Interviewer: The target is an RsmD family RNA methyltransferase from Actinomycetes, possibly just one domain: APPDEPYDLVFLDPPYAVSDDDLREILLTLLSQGWLAEEALVTVERSTRGGEFRWPPGFDALRARRYGEGTFWYGRAASTCEDAR

The starting nanobody, numbered sequentially along its chain: EVQLQASGGGLVQPGGSLRLSCAASGISIDDYIMSWYRQAPGKQREVVATIILGFILLYQDSVEGRFTISRDMAKNTVYLQMNSLKPEDTAVYFCNAQDLDNLDIEYWGQGTQVTVSS

In silico complex, binder last:
């Protein structure tokens, strides 16, 4: 079960073999199961060669920042996150 | 038999650092949601940081930028690196393991005391 208070900050630094679709599913699961606080900040590191990371429903894209062969994709959980029903 | 052995606590001055270790036996930490919790005197236990599959890192706001959760698969051990410690971080810290596929399966380690005092 998720903790009594959800997390405010999330970092995903997956192995490059983990697909973008797998990552989106993880993010949706974290959101739907109440792991993420309203407006939680999420950082996803991906290979720069993999192109744009597309955020799943329920997340707002903020920015991306390239550092050599890696790109950090910054996003935020939207206010519609359910955690109290 | 599953055991989680937490260690690395101690007495430190404000601004100091400690690294907590949670050595697991009877499970592979790769199959579990691994978390650090803490409980200060007279307060409810609260989650501090969680690591899932080695790459999903979750933190409470109060410890962001100061605490880092990590793991070493060769030692089947989860770590909590605590920097810039404050008196408010004084608590007993507990390691927790929760099965990824069945969240009702949960194990707790014994606590390790962290005391931050001037």
């Amino acid at each position: 079960a998720p903790p009594d208070e959800p997390y405010d900050l999330v970092f995903l630094d997956p192995p490059y073999a983990v697909s973008d679709d797998d990552l989106r599913e993880i993010l949706l699961t974290l959101l739907s199961q109440g792991w993420l606080a309203e407006e939680a900040l999420v950082t996803v590191e991906r290979s720069t060669r993999g192109g744009e990371f597309r955020w799943p429903p329920g997340f707002d894209a903020l920015r991306a920042r390239r550092y050599g062969e890696g790109t950090f994709w910054y996003g935020r959980a939207a206010s519609t996150c359910e955690d109290a029903r | 038999e599953v055991q989680l052995q937490a260690s690395g606590g101690g007495l430190v001055q404000p601004g100091g650092s400690l690294r907590l270790s949670c050595a697991a036996s009877g499970i592979s930490i790769d199959d579990y949601i691994m978390s650090w919790y803490r409980q200060a005197p007279g307060k409810q236990r609260e989650v501090v940081a969680t690591i899932i599959l080695g790459f999903i890192l979750l933190y409470q706001d109060s410890v962001e930028g100061r605490f880092t959760i990590s793991r070493d698969m060769a030692k089947n051990t989860v770590y909590l690196q605590m920097n810039s410690l404050k008196p408010e971080d004084t608590a007993v810290y507990f390691c927790n393991a929760q099965d990824l596929d069945n969240l009702d399966i949960e194990y707790w380690g014994q606590g390790t005391q962290v005391t931050v005092s001037s």

Designer: All structures and binding outcomes here are computed predictions, not laboratory measurements.

Interviewer: Does Phe55Val in the binder impair binding?

Designer: Yes, predicted binding is badly impaired. Phe55, in CDR2, makes a backbone hydrogen bond with the target's Asp13 and rests against Pro14, Pro15 and Ile26. With valine, no reliable complex emerges. Its short side chain probably cannot cover the surface that the ring does.

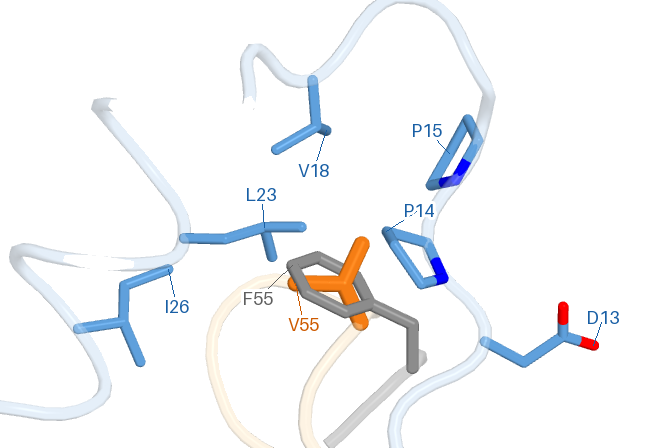
Phe55Val near the target's Asp13, Pro14, Pro15 and Ile26, with the old side chain gray, the new one orange and target residues blue. In every panel, a dashed line is a polar contact in that particular model; the description keeps to bonds found in a majority of the models.

Interviewer: Could Ile33Trp + Ser35Gly give the binder a tighter hold?

Designer: No, the predicted hold stays similar. Both are in CDR1. Tryptophan keeps isoleucine's contact with the target's Trp35 and also reaches its Leu30, while glycine loses serine's faint touch on its Tyr7. The wider reach brings no net benefit in this pair, so neither swap stays.

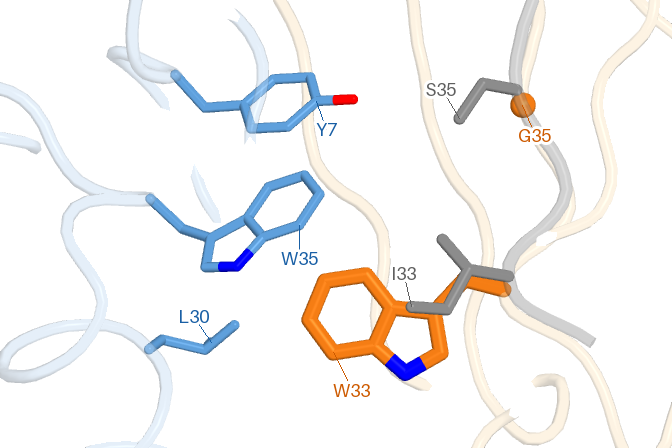
Ile33Trp + Ser35Gly with the target's Tyr7, Leu30 and Trp35.

Interviewer: Quick sanity check on Leu58Asn: gain, loss, or wash?

Designer: A large predicted loss. Leu58, in CDR2, lies against Tyr7 and Val10 on a target strand, and the variant has no dependable placement. Asparagine is similar in size but polar, so it likely suits this greasy patch poorly.

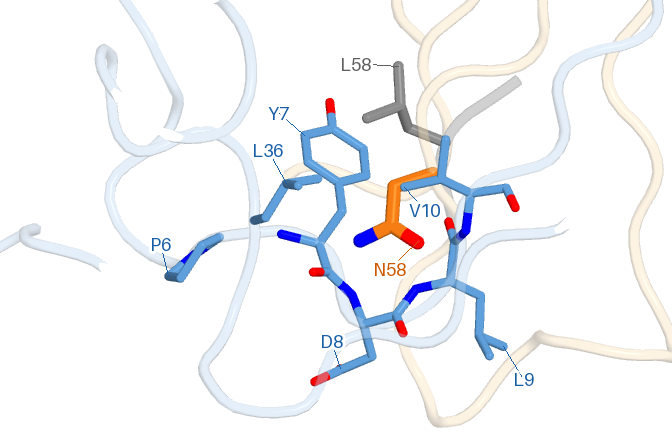
Leu58Asn laid onto the earlier design's pose, near the target's Tyr7 and Val10.

Interviewer: Can the Phe55Val + Leu103Ile variant out-bind the running best?

Designer: No, it is predicted to fall far short. Leu103, in CDR3, ordinarily touches the target's Ala1, but here the whole docking becomes uncertain. Phe55Val does that unaided, so we learn little about isoleucine at 103.

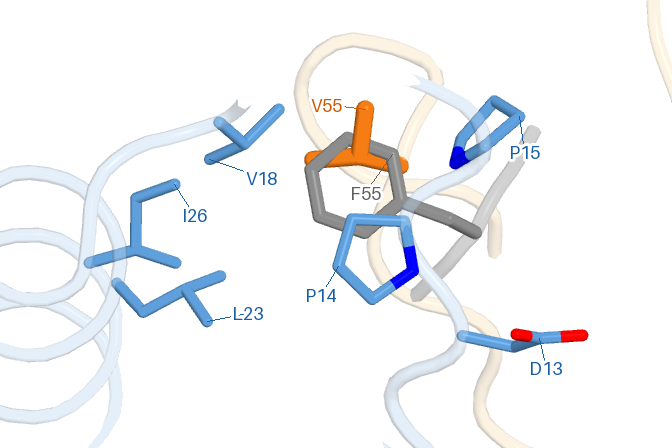
Phe55Val from this pair, beside the target's Asp13, Pro14, Pro15 and Ile26.

Interviewer: Should I expect Tyr59Trp + Gln98Arg to leave binding intact, or change it?

Designer: Expect a change, much for the better. In CDR2, Trp59 keeps tyrosine's backbone hydrogen bonds with the target's Asp8 and Leu9, and its larger ring extends the contact from Phe11 to Leu9 and Val10. In CDR3, Gln98 bonds to the backbone of the target's Ala1, whereas Arg98 bonds to that of Pro2. Broader nonpolar burial could explain the gain, but I cannot divide the credit. Both swaps enter the running best.

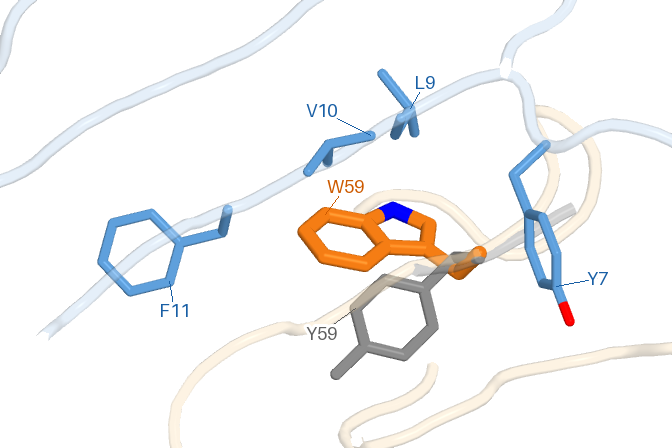
Tyr59Trp beside the target's Tyr7, Leu9, Val10 and Phe11.

Interviewer: Say what Thr50Tyr does to the interaction.

Designer: It loosens the predicted interaction severely. Thr50, in CDR2, both touches and hydrogen bonds to the target's Tyr7. Tyrosine also offers a hydroxyl, but at the end of a long, rigid ring. It probably crowds the site and misplaces that group, and no convincing complex remains.

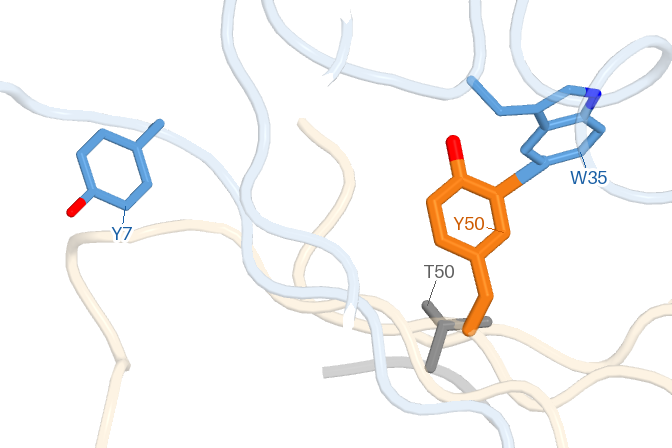
Thr50Tyr near the target's Tyr7 and Trp35.

Interviewer: Does Leu57Phe impair binding?

Designer: No, it improves predicted binding and joins the running best. Both versions of this CDR2 residue make a backbone hydrogen bond with the target's Phe11 and lean against it. Since the partner is unchanged, a better fit between aromatic rings is only a plausible explanation.

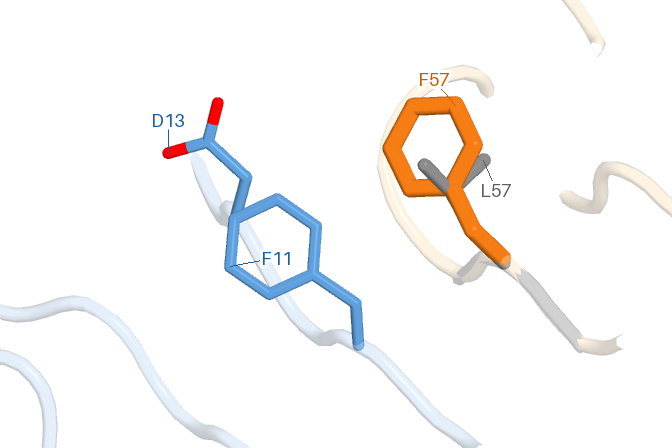
Leu57Phe beside the target's Phe11 and Asp13.

Interviewer: Could Ile33Phe + Phe55Leu tighten the hold?

Designer: No, the modelled hold is far looser, with no trustworthy arrangement. In the running best, Ile33 meets the target's Trp35, and Phe55 touches its Val18 as well as the proline pair and Ile26. I suspect losing the ring at 55, given the valine result, but neither swap is isolated.

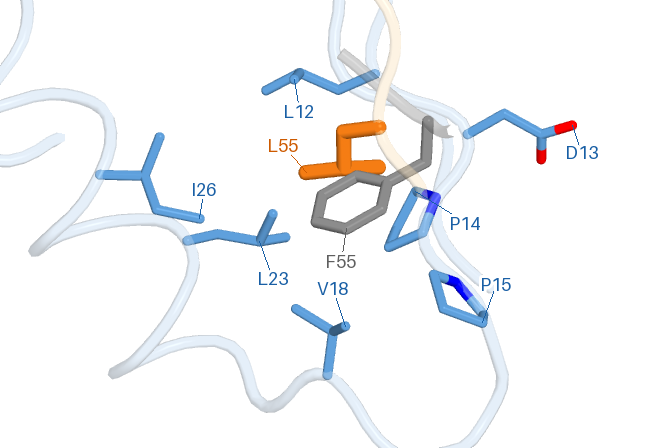
Phe55Leu near the target's Pro14, Pro15, Val18 and Ile26.

Interviewer: Phe55Asn: gain, loss, or wash?

Designer: A heavy predicted loss, again without a settled complex. Asparagine could in principle keep the backbone bond to the target's Asp13, but its small polar amide is a poor substitute for a flat nonpolar face against Pro14 and Pro15. The side chain itself seems essential.

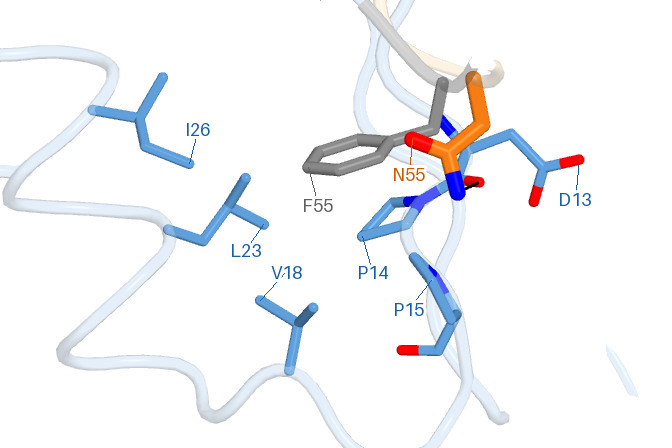
Phe55Asn near the target's Asp13, Pro14, Pro15 and Ile26.

Interviewer: Can Ile56Ser + Phe57Leu out-bind the running best?

Designer: No, it falls far short in the prediction, which finds no clear binding mode. Ile56, in CDR2, normally nestles against the target's Leu12 and Ile26, while Phe57 meets its Phe11. Earlier designs dock with leucine at 57, so the likelier cause is serine leaving that hydrophobic patch uncovered.

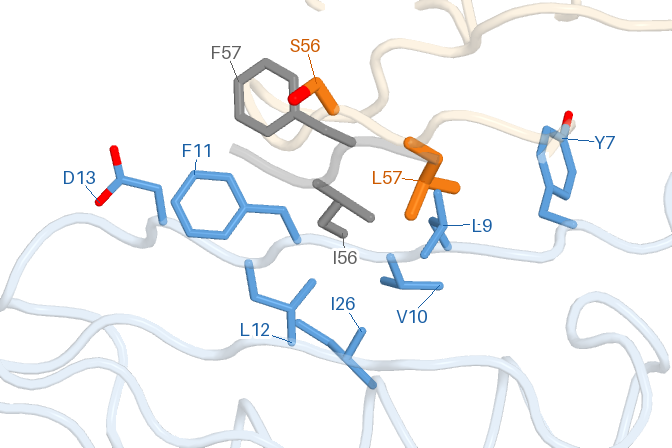
Ile56Ser + Phe57Leu laid onto the earlier design's pose, near the target's Phe11, Leu12 and Ile26.

Interviewer: Should I expect Leu58Arg + Leu103Ile to leave binding intact?

Designer: No, expect a change, much for the worse. The docking becomes unreliable. Arginine would bring a long, charged chain to leucine's place against the target's Tyr7 and Val10. That fits the trouble with asparagine there, although the swap at 103, by the target's Ala1, may contribute.

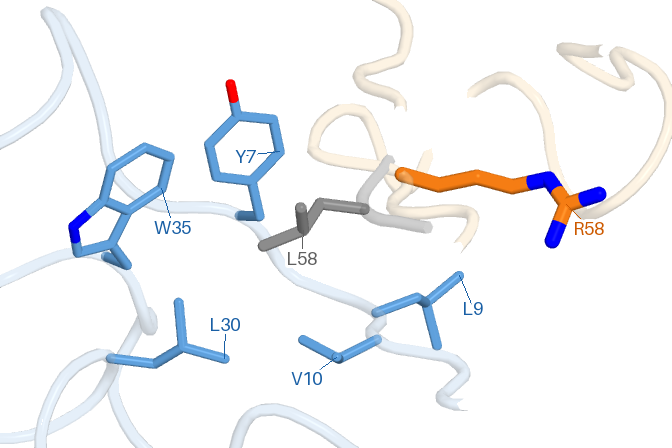
Leu58Arg laid onto the earlier design's pose, near the target's Tyr7, Val10, Leu30 and Trp35.

Interviewer: Say what Phe55Leu + Phe57Lys does to the interaction.

Designer: It greatly loosens the predicted interaction, leaving no credible placement. The binder gives up the ring over the target's prolines and trades the ring against its Phe11 for a flexible, charged chain. Either could be damaging, and this variant cannot separate them.

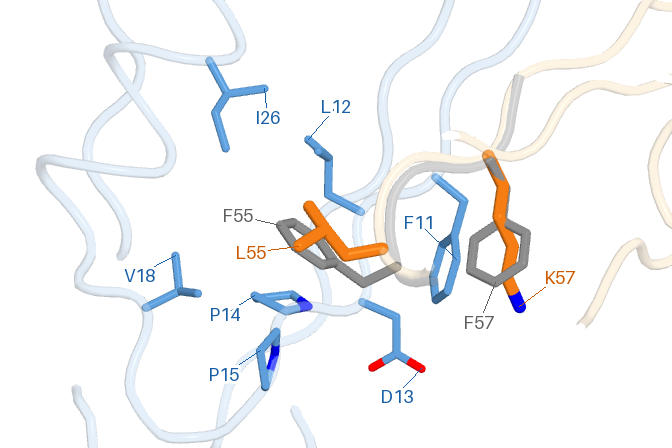
Phe55Leu + Phe57Lys near the target's Phe11, Pro14, Pro15 and Ile26.

Interviewer: Does Ile29Thr impair binding?

Designer: No, predicted binding is left intact. Neither side chain at this CDR1 position has a lasting contact with the target, which probably explains why added polarity matters so little. The running best stands.

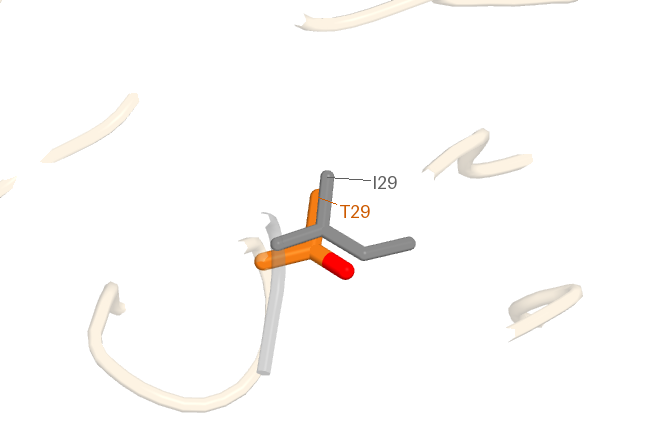
Ile29Thr, with no target residue close enough to draw.

Interviewer: Could Phe55Ala + Arg98Tyr give a tighter hold?

Designer: No, a much looser one is predicted, and the binder has no definite position. Alanine removes the ring that covers the target's Pro14, Pro15 and Ile26. Arg98 only grazes the target's Pro2, Pro3 and Asp4 in this comparison, so position 55 is the stronger suspect, without clearing tyrosine.

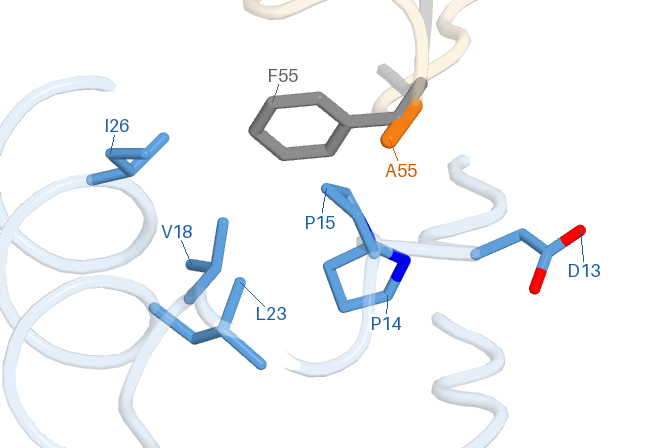
Phe55Ala near the target's Pro14, Pro15, Val18 and Ile26.

Interviewer: Ser35Gly by itself: gain, loss, or wash?

Designer: A predicted wash. The binder's Ser35 just brushes the target's Tyr7, and glycine makes no persistent contact. That touch appears dispensable, but removing it gains nothing, so serine stays.

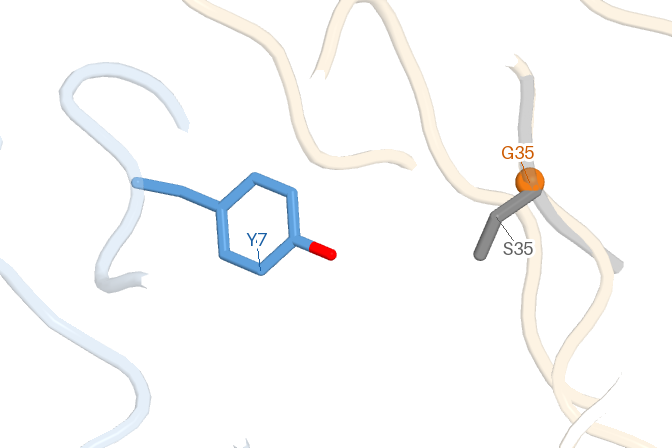
Ser35Gly near the target's Tyr7.

Interviewer: Can the Ile56Tyr variant out-bind the running best?

Designer: No, it is predicted to fall short, though it still docks. Tyrosine keeps isoleucine's contacts with the target's Leu12 and Ile26 and adds Pro14 and Leu23, while the binder's Leu58 reaches the target's Leu30. However, the binder's Ile33 loses the target's Trp35, and framework Val47 loses its contact and backbone hydrogen bond with the target's Glu5. The bulky ring may shift the binder, costing more elsewhere than it gains locally.

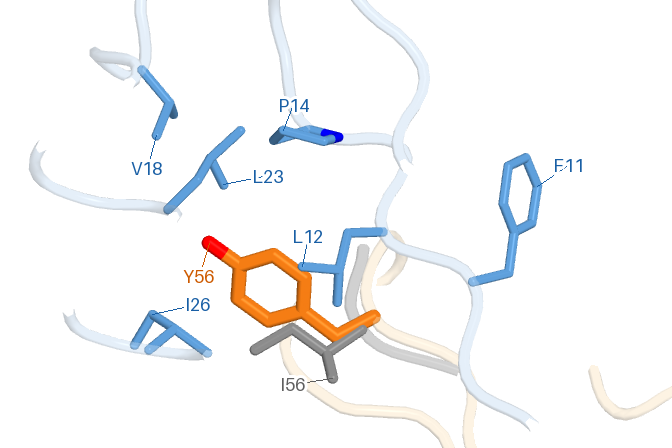
Ile56Tyr among the target's Leu12, Pro14, Leu23 and Ile26.

Interviewer: Should I expect Ile29Thr + Ile33Val to leave binding intact, or change it?

Designer: Expect a change for the better, and both swaps enter the running best. Thr29 still has no steady contact, and Val33 meets the target's Trp35 just as isoleucine does. Since Ile29Thr alone is neutral, the smaller valine probably matters, perhaps only in combination. The contacts don't explain the gain; the binder's Val47 even loses its backbone bond to the target's Glu5.

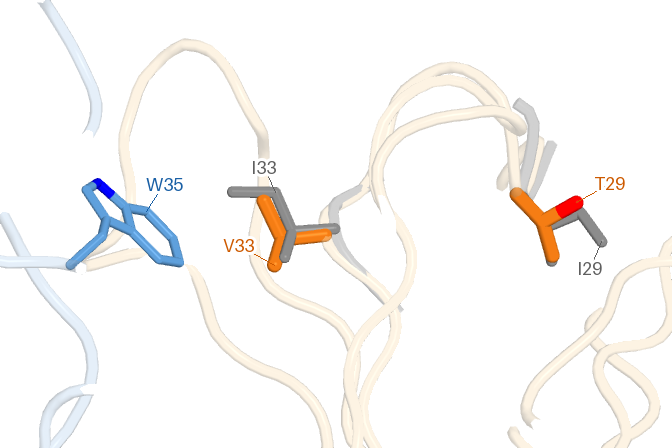
Ile29Thr + Ile33Val with the target's Trp35.

Interviewer: Say what Arg98Leu does to the interaction.

Designer: It loosens the predicted interaction, so arginine stays. Leucine gives up the hydrogen bond to the backbone of the target's Pro2 and touches its Trp35 instead. The binder's Leu103 gains a backbone bond with the target's Ala1, but the binder's Ile52 loses contact with that tryptophan. A hydrogen bond donor seems more useful here than another nonpolar group.

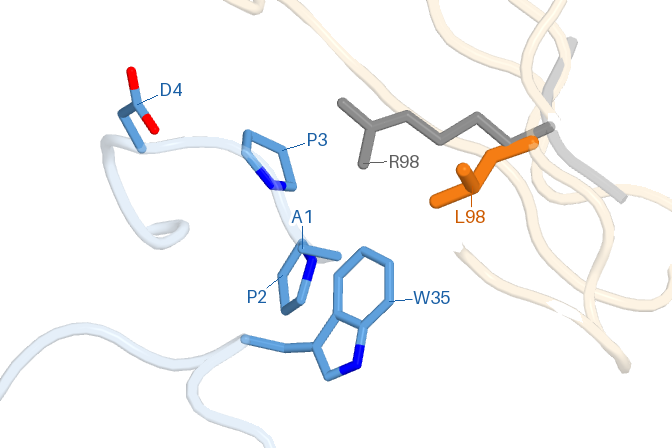
Arg98Leu near the target's Ala1, Pro2, Pro3, Asp4 and Trp35.

Interviewer: Which design comes out best overall?

Designer: The one carrying Ile29Thr + Ile33Val + Leu57Phe + Tyr59Trp + Gln98Arg. It has a confidently modelled interface and is predicted to bind far better than the start.

Its sequence is: EVQLQASGGGLVQPGGSLRLSCAASGISTDDYVMSWYRQAPGKQREVVATIILGFIFLWQDSVEGRFTISRDMAKNTVYLQMNSLKPEDTAVYFCNARDLDNLDIEYWGQGTQVTVSS

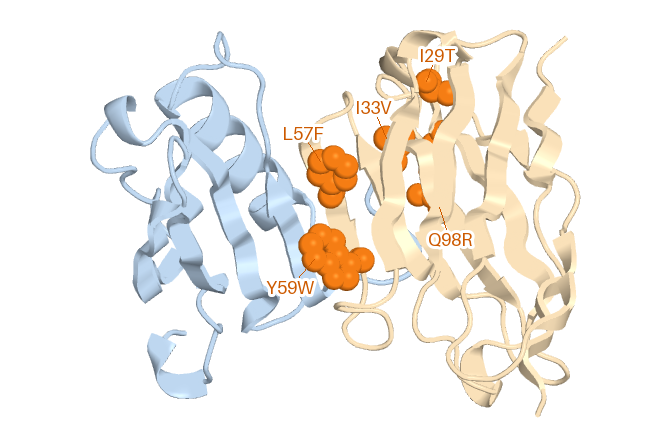
The final complex, with the target pale blue, the binder pale orange and side chains that differ from the start as orange spheres.

Interviewer: What does this target want from a binder?

Designer: The predictions favor a CDR2 that runs alongside the target from Asp8 to Asp13, with backbone hydrogen bonds from binder positions 55, 57 and 59 and nonpolar side chains on both sides. They favor phenylalanine at 55 over the target's prolines, compact isoleucine at 56 against its Leu12 and Ile26, phenylalanine at 57 against its Phe11, and leucine at 58 against its Tyr7 and Val10. Tryptophan at 59 and arginine at 98 are favored as a pair, with arginine bonding to the target's N-terminal backbone.

Around that core, they favor small, hydrogen bonding threonine at binder position 50 by the target's Tyr7, and valine at 33 by its Trp35, alongside Thr29. Binder positions 29 and 35 tolerate the single swaps tried.

They argue against removing the ring at 55, putting polar or charged groups at 56 to 58, forcing tyrosine into 50 or 56, and using leucine at 98, though some of that evidence comes from paired swaps. Extra contacts appear to help only when the rest of the interface stays seated.